The target is an SMI1/KNR4 family protein from Eubacteriales.

Target sequence: MTIQDLQTRLFELDIPHYYYNICGSGDDEEQRICLMNENGKWVVYYSEDGDRMEVSEYADESQACEDCLSRLSN

Starting nanobody binder, numbered sequentially along the chain: QVQLVESGGGLVQAGGSLRLSCAASGRTSILLRMGWFRQAPGKEREFVAAISVRVGRTYYADSVKGRFTISRDNAKNTVYLQMNSLKPEDTAVYYCAATDGPSKKPKSPSVYAYWGQGTQVTVSS

Predicted structure:
Amino acid sequence: MTIQDLQTRLFELDIPHYYYNICGSGDDEEQRICLMNENGKWVVYYSEDGDRMEVSEYADESQACEDCLSRLSN
Amino acid sequence: QVQLVESGGGLVQAGGSLRLSCAASGRTSILLRMGWFRQAPGKEREFVAAISVRVGRTYYADSVKGRFTISRDNAKNTVYLQMNSLKPEDTAVYYCAATDGPSKKPKSPSVYAYWGQGTQVTVSS
């Protein structure tokens, strides 16, 4: 699963784009599930009050996208 | 399409305790923050407490810190407000509220999209 596939899936599931931030896709990270590439690592987290929470790191884009989708679809 | 139903209000003596419950139903997966507001006669609705649904971070009005505790049942879409050391000034209609999507300002009523009908709390001296 690529980031493009992830965004297509989120649209098909009627998950509004402002519930997540995928590589800067939104204006803000507050109370959002975020997926970022940082220093060659894929990082998935929830952000609140400027803190990153529930942080997971992946070497593989597909695993990070599947984690992000799982968090947003459950 | 979310419904919020409060329960647990009533009459209590000053210094007493009461626990409010708020059950959420419908499309509850979109709720990211739930909280309590209150409104006394002739006053504006004021913030009491809020909890982040995902991570459980809590927020309190200064007037209730140390006396009130907001909590959430992990297995249910139910939020509780434990009110201890009650004072006559706590007399109000208590409303449960929930946000629709991400929000900043957890203490502002303007970020809450869903509201319950309210439950009366009366604290007598």
């Amino acid at each position: 699963m690529t980031i493009q596939d992830l965004q297509t899936r989120l649209f098909e599931l009627d998950i509004p784009h402002y519930y997540y931030n995928i590589c800067g896709s939104g204006d803000d990270e507050e109370q959002r599930i975020c997926l970022m590439n940082e220093n060659g690592k894929w990082v998935v987290y929830y952000s609140e009050d400027g803190d990153r929470m529930e942080v997971s790191e992946y070497a593989d884009e597909s695993q990070a996208c599947e984690d992000c989708l799982s968090r947003l679809s459950n | 399409q979310v419904q919020l139903v409060e329960s647990g209000g009533g009459l209590v003596q000053a210094g007493g305790s009461l626990r409010l419950s708020c059950a959420a139903s419908g499309r509850t997966s979109i709720l990211l923050r739930m909280g309590w507001f209150r409104q006394a006669p002739g006053k504006e609705r004021e913030f009491v407490a809020a909890i982040s649904v995902r991570v459980g971070r809590t927020y309190y009005a200064d007037s209730v810190k140390g006396r009130f505790t907001i909590s959430r049942d992990n297995a249910k879409n139910t939020v509780y407000l434990q009110m201890n050391s009650l004072k006559p000034e706590d007399t109000a209609v208590y409303y449960c509220a929930a946000t629709d999507g991400p929000s900043k300002k957890p203490k502002s009523p303007s970020v809450y999209a869903y509201w319950g009908q309210g439950t009366q709390v009366t604290v007598s001296s």

All structures here are computer models, and all effects on binding are predicted from them rather than measured.

The first variant carries p.Arg54Lys. In the starting design, our initial incumbent, this CDR2 arginine lies against the target's Ile33 and Tyr46 and forms a salt bridge with its Glu54. The substitution likely makes the binder looser than the incumbent. The variant has no reliable docked position. Lysine keeps the charge, so arginine's reach or its flat guanidinium group may matter as well.

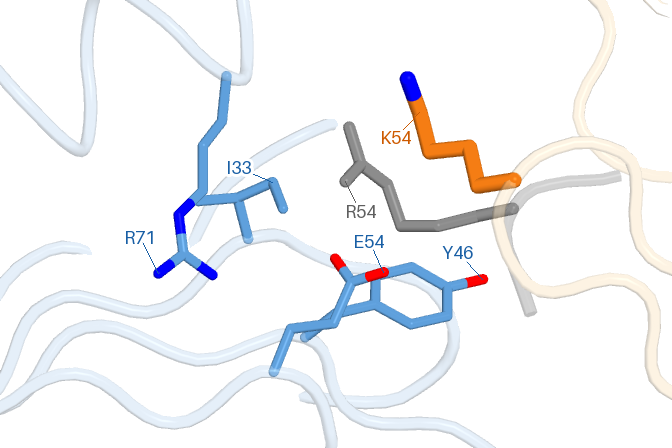
The site of p.Arg54Lys near target Ile33, Tyr46, Glu54 and Arg71, with the old side chain gray, the new one orange and target residues blue. Dashes in these pictures mark polar contacts in a single prediction; some don't hold up in repeat predictions, and the text doesn't count them.

Next, p.Arg33His replaces a CDR1 arginine that hydrogen-bonds to the target's Gln31 and pairs with its Glu48. The prediction flags a possible loss of affinity. No convincing complex emerges. Histidine is shorter and mostly uncharged, so it probably cannot maintain the salt bridge used in this pose.

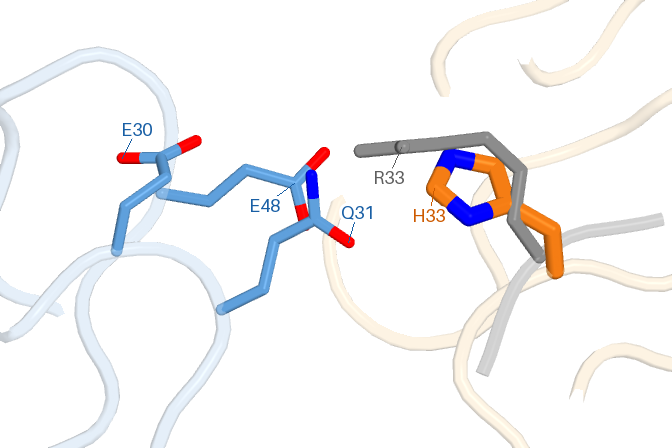
The p.Arg33His site with target Glu30, Gln31 and Glu48.

The substitutions p.Tyr59Asn and p.Ser103Glu come together. The binder's Tyr59, in CDR2, hydrogen-bonds to target Glu48 and Asp49 and rests on the latter, while Ser103, in CDR3, bonds to target Gln31 through both backbone and side chain. Adding the pair should weaken binding. The placement becomes uncertain. Asparagine may fall short of tyrosine's partners, or glutamate may be unwelcome on an acidic surface.

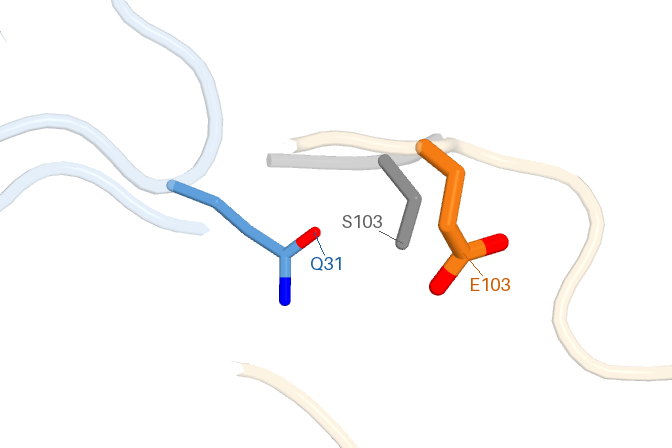
The p.Ser103Glu site beside target Gln31.

With p.Leu32Arg, the change falls on a CDR1 leucine that packs against target Tyr19 and Gln31 and makes a backbone hydrogen bond to Gln31. The result is likely a looser binder than the incumbent. It cannot be docked with confidence, perhaps because this pose leaves little accommodation for a long, charged side chain.

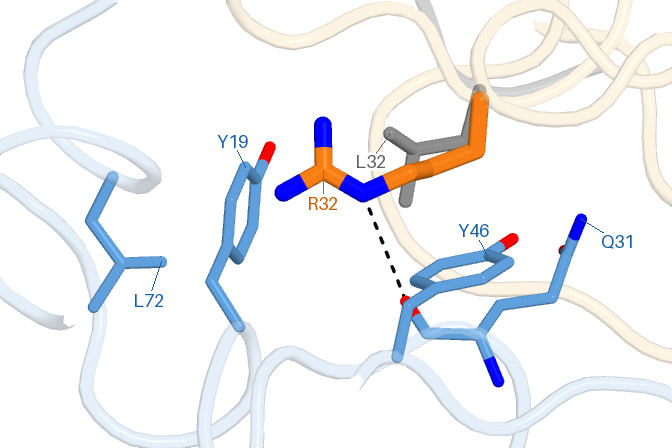
The p.Leu32Arg site among target Tyr19, Gln31, Tyr46 and Leu72.

Another variant combines p.Val55Ala with p.Ser103Gln. The binder's Val55, in CDR2, sits on target Tyr46 and Met53, and Ser103 holds target Gln31. The pair is flagged for a possible drop in affinity. The model settles on no clear arrangement. Alanine offers less packing surface and glutamine needs more room than serine, so either could be responsible.

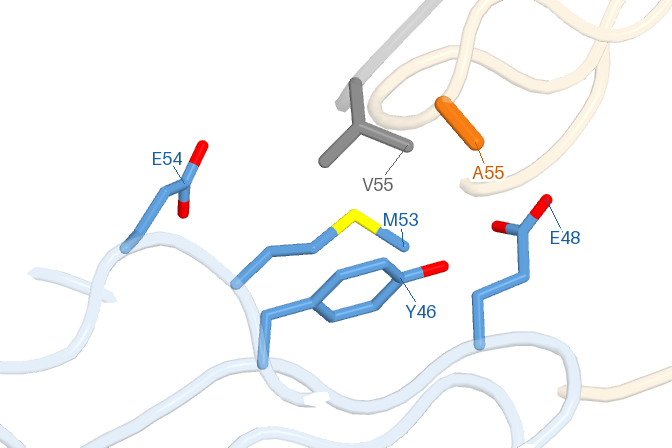
The p.Val55Ala site with target Tyr46, Glu48, Met53 and Glu54.

Now p.Leu32Tyr accompanies p.Gly101Leu. Both binder positions face target Tyr19 and Gln31, which Leu32 packs against and Gly101, in CDR3, only grazes. These substitutions should make binding weaker. No dependable pose is found. Enlarging both residues over the same patch may crowd it, although this does not show that either position must stay small.

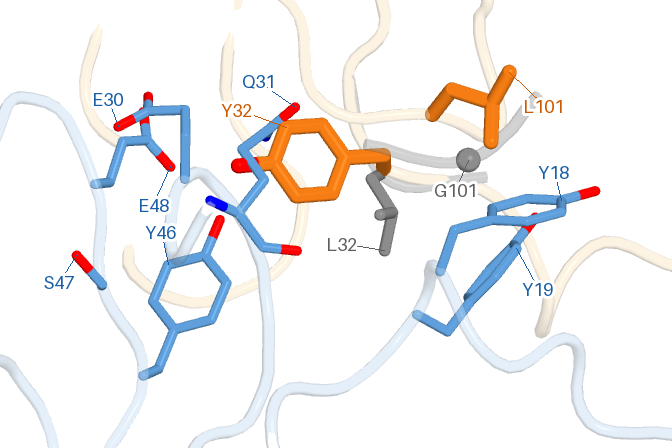
The variant with p.Leu32Tyr and p.Gly101Leu, laid onto the earlier pose near target Tyr18, Tyr19, Gln31 and Tyr46.

The next pair is p.Arg33Pro and p.Pro102Arg. The binder's Arg33 engages target Gln31 and Glu48, while Pro102, in CDR3, nestles among target Tyr18, Tyr19, Gln31 and Arg32. Together they likely loosen the binder relative to the incumbent. The docking is again unresolved. Moving a proline changes backbone constraints in both loops, and these exchanges also give up a salt bridge and a compact packing group.

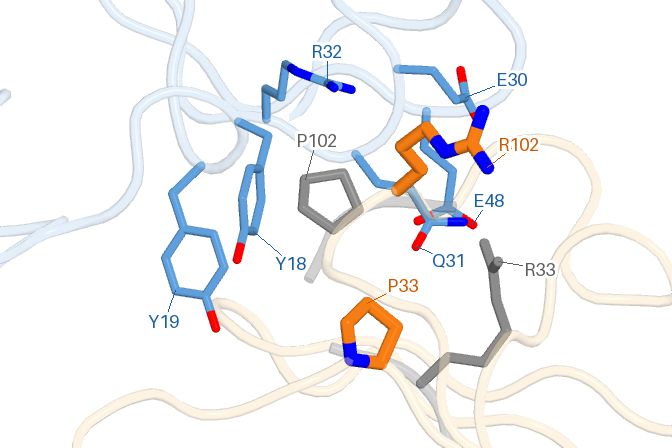
The p.Arg33Pro and p.Pro102Arg sites with target Tyr18, Tyr19, Glu30, Gln31, Arg32 and Glu48.

A single substitution, p.Pro102Ile, alters that same proline in its niche beside the target's Tyr18 and Tyr19. The forecast is a possible affinity loss. The variant finds no trustworthy fit. Since isoleucine is also nonpolar, proline's ring shape or its restraint on the loop probably matters beyond hydrophobicity.

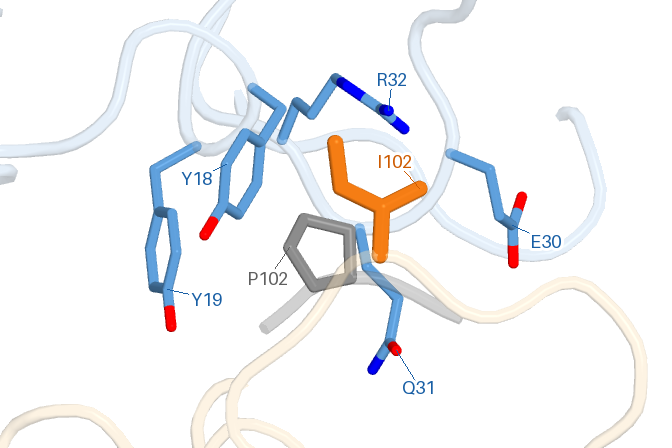
The p.Pro102Ile variant laid onto the earlier pose, with target Tyr18, Tyr19, Glu30, Gln31 and Arg32.

Then p.Pro102Arg is paired with p.Ser103Asp, replacing adjacent binder residues that both contact target Gln31. Adding them should weaken binding. No well-defined complex results. Losing proline could suffice, given the previous variant, though aspartate also brings negative charge near the target's Asp28 and Glu30.

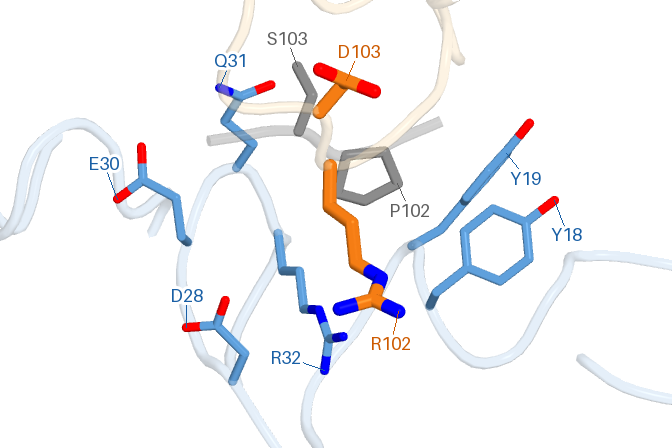
The p.Pro102Arg and p.Ser103Asp sites with target Tyr18, Tyr19, Asp28, Glu30, Gln31 and Arg32.

The following variant joins p.Ser29Phe and p.Val55Lys. The binder's Ser29, in CDR1, has no lasting contact, and Val55 rests on target Tyr46 and Met53. The pair likely makes a tighter binder, and this variant becomes the incumbent. Phe29 packs against target Ile15, Tyr19 and Leu72. Lys55 lies along target Glu48, Asp49 and Met53, forming salt bridges with Asp49 and Asp51. A ring on a nonpolar patch and a cation among acids are both plausible gains, but their shares cannot be separated.

The pose also shifts. The binder's Arg27 now hydrogen-bonds to the backbone of target Leu13 and Asp14, and its Ile30 meets target Tyr19. Its Arg33 loses the salt bridge to target Glu48, and its Arg57 gives up a backbone bond to Glu48 and packing on Asp49.

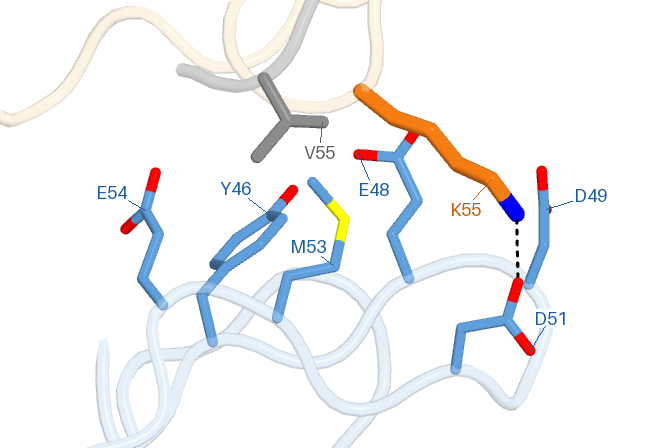
The p.Val55Lys site with target Tyr46, Glu48, Asp49, Asp51, Met53 and Glu54.

On this background p.Leu32Arg returns, with the leucine now touching target Tyr19 and Tyr46. The prediction flags little or no change in affinity, so the incumbent stays. Arg32 packs on target Gln31 and Tyr46 and bonds to the Gln31 backbone. The binder's Phe29 gains target Asn74, but its Arg27 loses its backbone partners and its Asp100 loses a hydrogen bond to target Tyr18. These changes may cancel, and the shifted pose seems more tolerant of arginine than the original.

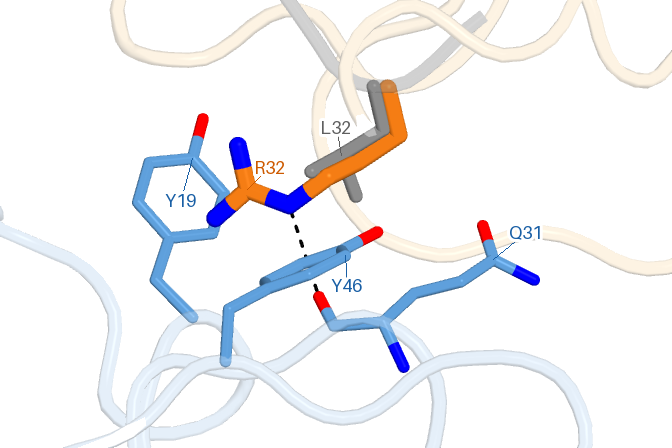
The p.Leu32Arg site with target Tyr19, Gln31 and Tyr46.

Next come p.Arg54Lys and p.Arg57Lys, both in CDR2. The binder's Arg54 contacts target Tyr46 and pairs with Glu54, while Arg57 pairs with target Asp49. The double substitution should weaken binding. The lysines preserve all these contacts, and binder Leu32 gains target Gln31, but binder Asp100 leaves target Tyr18. The local contacts do not explain the decline, though it echoes the earlier preference for arginine at 54.

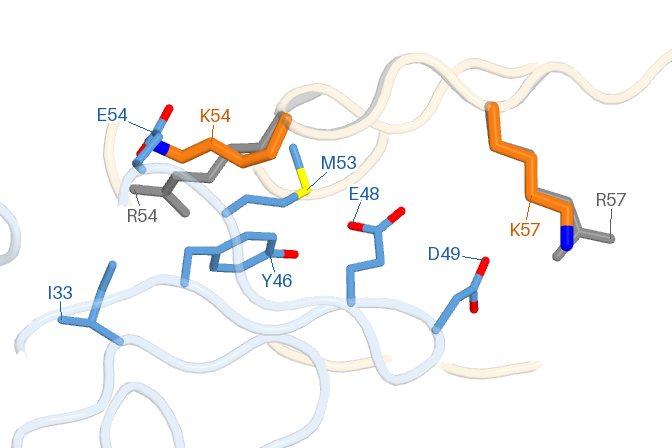
The p.Arg54Lys and p.Arg57Lys sites with target Ile33, Tyr46, Glu48, Asp49, Met53 and Glu54.

Here p.Leu32Arg is combined with p.Lys104Arg. The binder's Leu32 lies on target Tyr19 and Tyr46, and Lys104, in CDR3, has no stable partner in this pose. The variant is likely looser than the incumbent. Arg32 repeats its earlier contacts, while Arg104 pairs with target Asp28 and packs on Glu30. Binder Phe29 trades target Ile15 for Ser73 and Asn74, binder Pro102 gains target Tyr19, and Arg27 again loses its backbone partners. Because p.Leu32Arg alone looks neutral, suspicion falls on Arg104 or the combination.

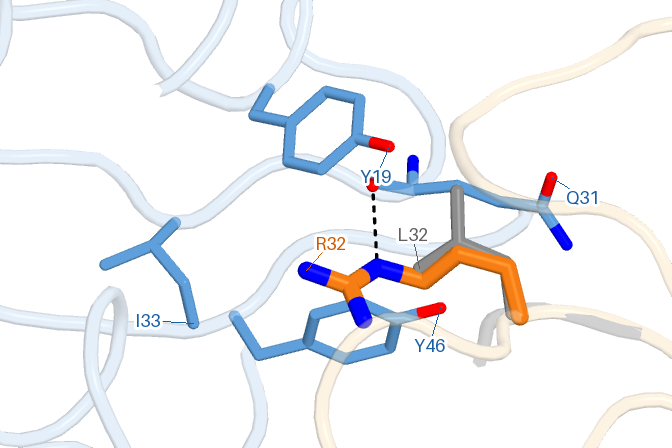
The p.Leu32Arg site with target Tyr19, Gln31, Ile33 and Tyr46.

The substitutions p.Arg27Gly and p.Ser103Gln replace a CDR1 arginine bonded to the backbone of target Leu13 and Asp14, and the serine whose backbone holds target Gln31. They are flagged for a possible large loss of affinity. No credible binding mode remains. Glycine may slacken CDR1, or glutamine may disturb CDR3. The Arg27 bonds alone seem an insufficient explanation, since p.Leu32Arg sheds them at no predicted cost.

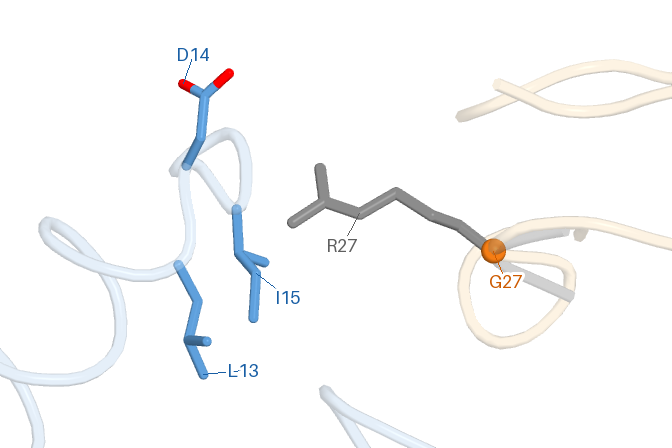
The p.Arg27Gly site laid onto the earlier pose, with target Leu13, Asp14 and Ile15.

Another variant carries p.Phe29Lys and p.Arg54Asn. The binder's Phe29 covers target Ile15, Tyr19 and Leu72, and Arg54 engages target Tyr46 and Glu54. Adding these should make binding much weaker. The binder cannot be placed reliably. A charge replaces a ring on a nonpolar patch while a short, neutral amide replaces a salt-bridging group, and either could be costly.

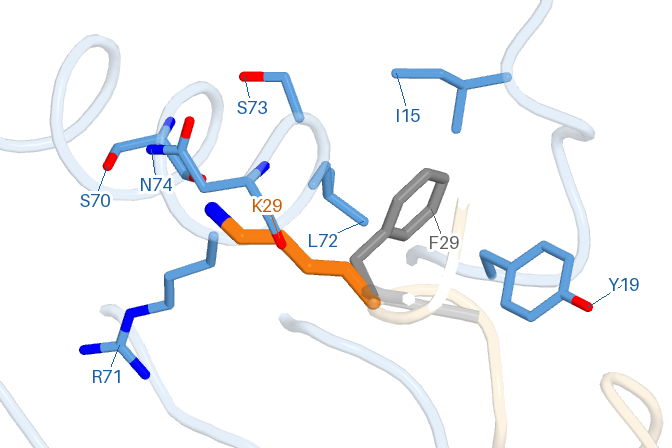
The p.Phe29Lys site laid onto the earlier pose, with target Ile15, Tyr19 and Ser70 through Asn74.

Now p.Lys104Arg appears alone, replacing the binder lysine that lacks a steady partner. It likely leaves the binder looser than the incumbent. Arg104 again reaches target Asp28 and Glu30, but binder Asp100 loses its hydrogen bond and packing with target Tyr18, and binder Leu32 swaps target Tyr46 for Gln31. On this background, the new salt bridge may cost more in rearrangement than it returns.

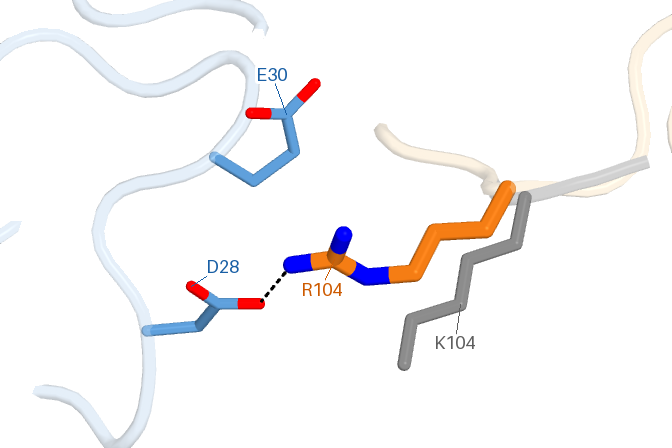
The p.Lys104Arg site with target Asp28 and Glu30.

The pair p.Arg54Leu and p.Lys55Val alters the binder residues that bridge to target Glu54, Asp49 and Asp51 and lie against Tyr46, Glu48 and Met53. The prediction warns of a possible steep fall in affinity. The complex has no dependable geometry. Nonpolar side chains cannot pair with those carboxylates, which probably matters, though neither substitution is isolated.

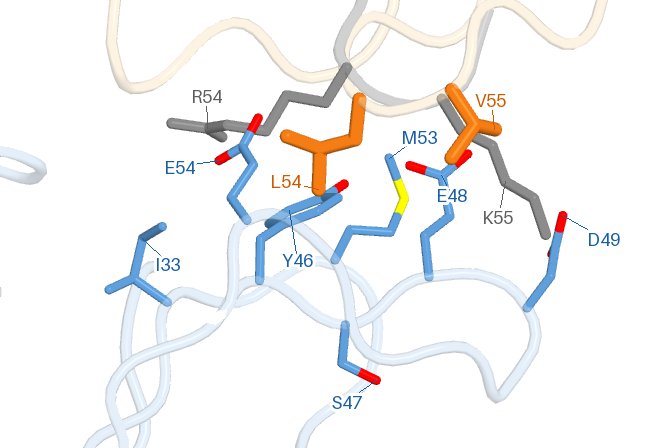
The variant with p.Arg54Leu and p.Lys55Val, laid onto the earlier pose near target Tyr46, Glu48, Asp49, Met53 and Glu54.

With p.Gly101Tyr, the change is to a CDR3 glycine whose backbone hydrogen-bonds to target Tyr19. Adding it should tighten binding, and the variant becomes the incumbent. Tyr101 packs on target Tyr18, and binder Asp100 now rests on target Tyr19. Binder Phe29 moves from target Ile15 toward Ser73 and Asn74, and Arg27 releases its backbone partners. The added aromatic contact is the likely benefit. Leucine at 101 was tried only with p.Leu32Tyr in the original pose, so it is not a clean comparison.

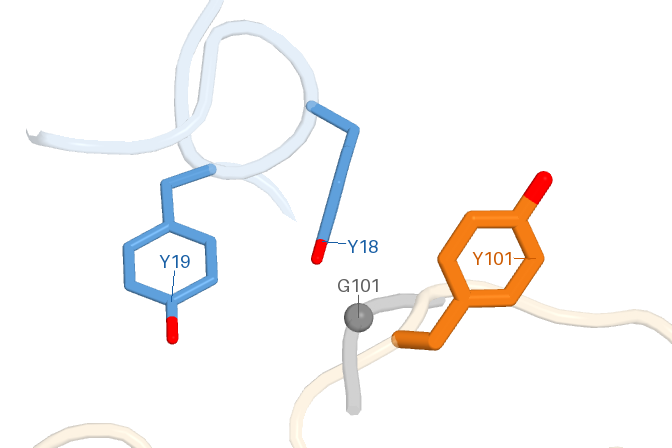
The p.Gly101Tyr site with target Tyr18 and Tyr19.

Then p.Arg33His and p.Lys104Arg are made together. The binder's Arg33 now only brushes target Gln31, and Lys104 still has no steady contact. The pair likely makes the binder tighter than the incumbent and is carried forward. His33 remains marginal to the interface, while Arg104 pairs with target Asp28 and packs on Glu30. Each substitution was predicted to hurt on an earlier background. Arg33 no longer has a salt bridge to lose, and Tyr101 may steady the loop enough for Arg104 to help, but neither substitution can take sole credit.

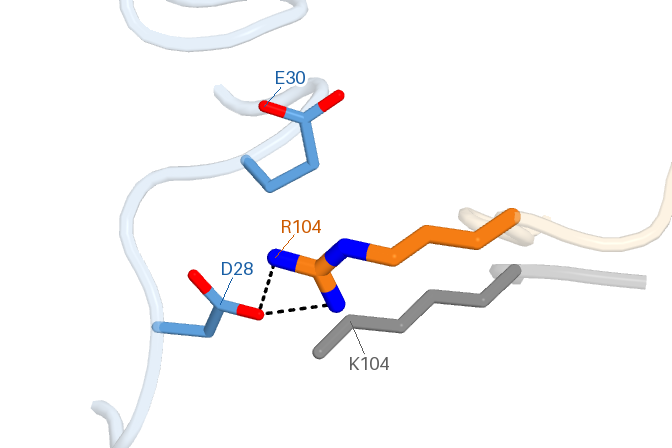
The p.Lys104Arg site beside target Asp28 and Glu30.

This last incumbent is the best design overall. It carries p.Ser29Phe, p.Arg33His, p.Val55Lys, p.Gly101Tyr and p.Lys104Arg, has a confidently modelled interface, and is predicted to bind far better than the start.

Final sequence: QVQLVESGGGLVQAGGSLRLSCAASGRTFILLHMGWFRQAPGKEREFVAAISVRKGRTYYADSVKGRFTISRDNAKNTVYLQMNSLKPEDTAVYYCAATDYPSRKPKSPSVYAYWGQGTQVTVSS

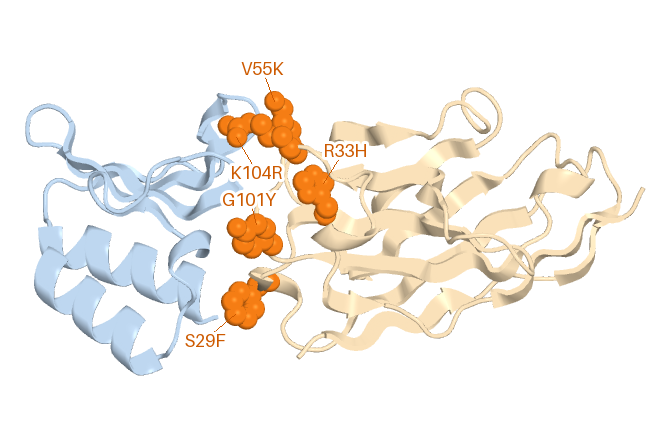
The whole final complex, with the target pale blue, the binder pale orange and the side chains that differ from the start as orange spheres.

For this target, the predictions favor long, positive side chains facing its acidic strands and loops. In CDR2, Arg54 covers target Tyr46 and pairs with Glu54, Lys55 reaches target Asp49 and Asp51, and Arg57 also pairs with Asp49, while Ser52 hydrogen-bonds to target Glu48. In CDR3, Arg104 meets target Asp28, though it is favored only alongside Tyr101 and His33.

The predictions also favor rings and nonpolar groups around the target's tyrosines and the end of its last helix. The binder's Tyr101 and Pro102 sit on target Tyr18, Ile30 on Tyr19, Leu32 on Tyr46, and Phe29 on Ser73 and Asn74. Its Asp100 adds a hydrogen bond to target Tyr19, and the backbone of its Ser103 holds target Gln31.

They disfavor replacing the binder's Pro102 or Arg54, even with chemically similar residues. Larger or acidic residues at 103, lysine at 29 and small nonpolar residues at 55 also look unpromising, although that evidence comes from paired substitutions. A new salt bridge does not guarantee a predicted gain, and a substitution judged in one pose deserves another look when the pose or its neighbors change.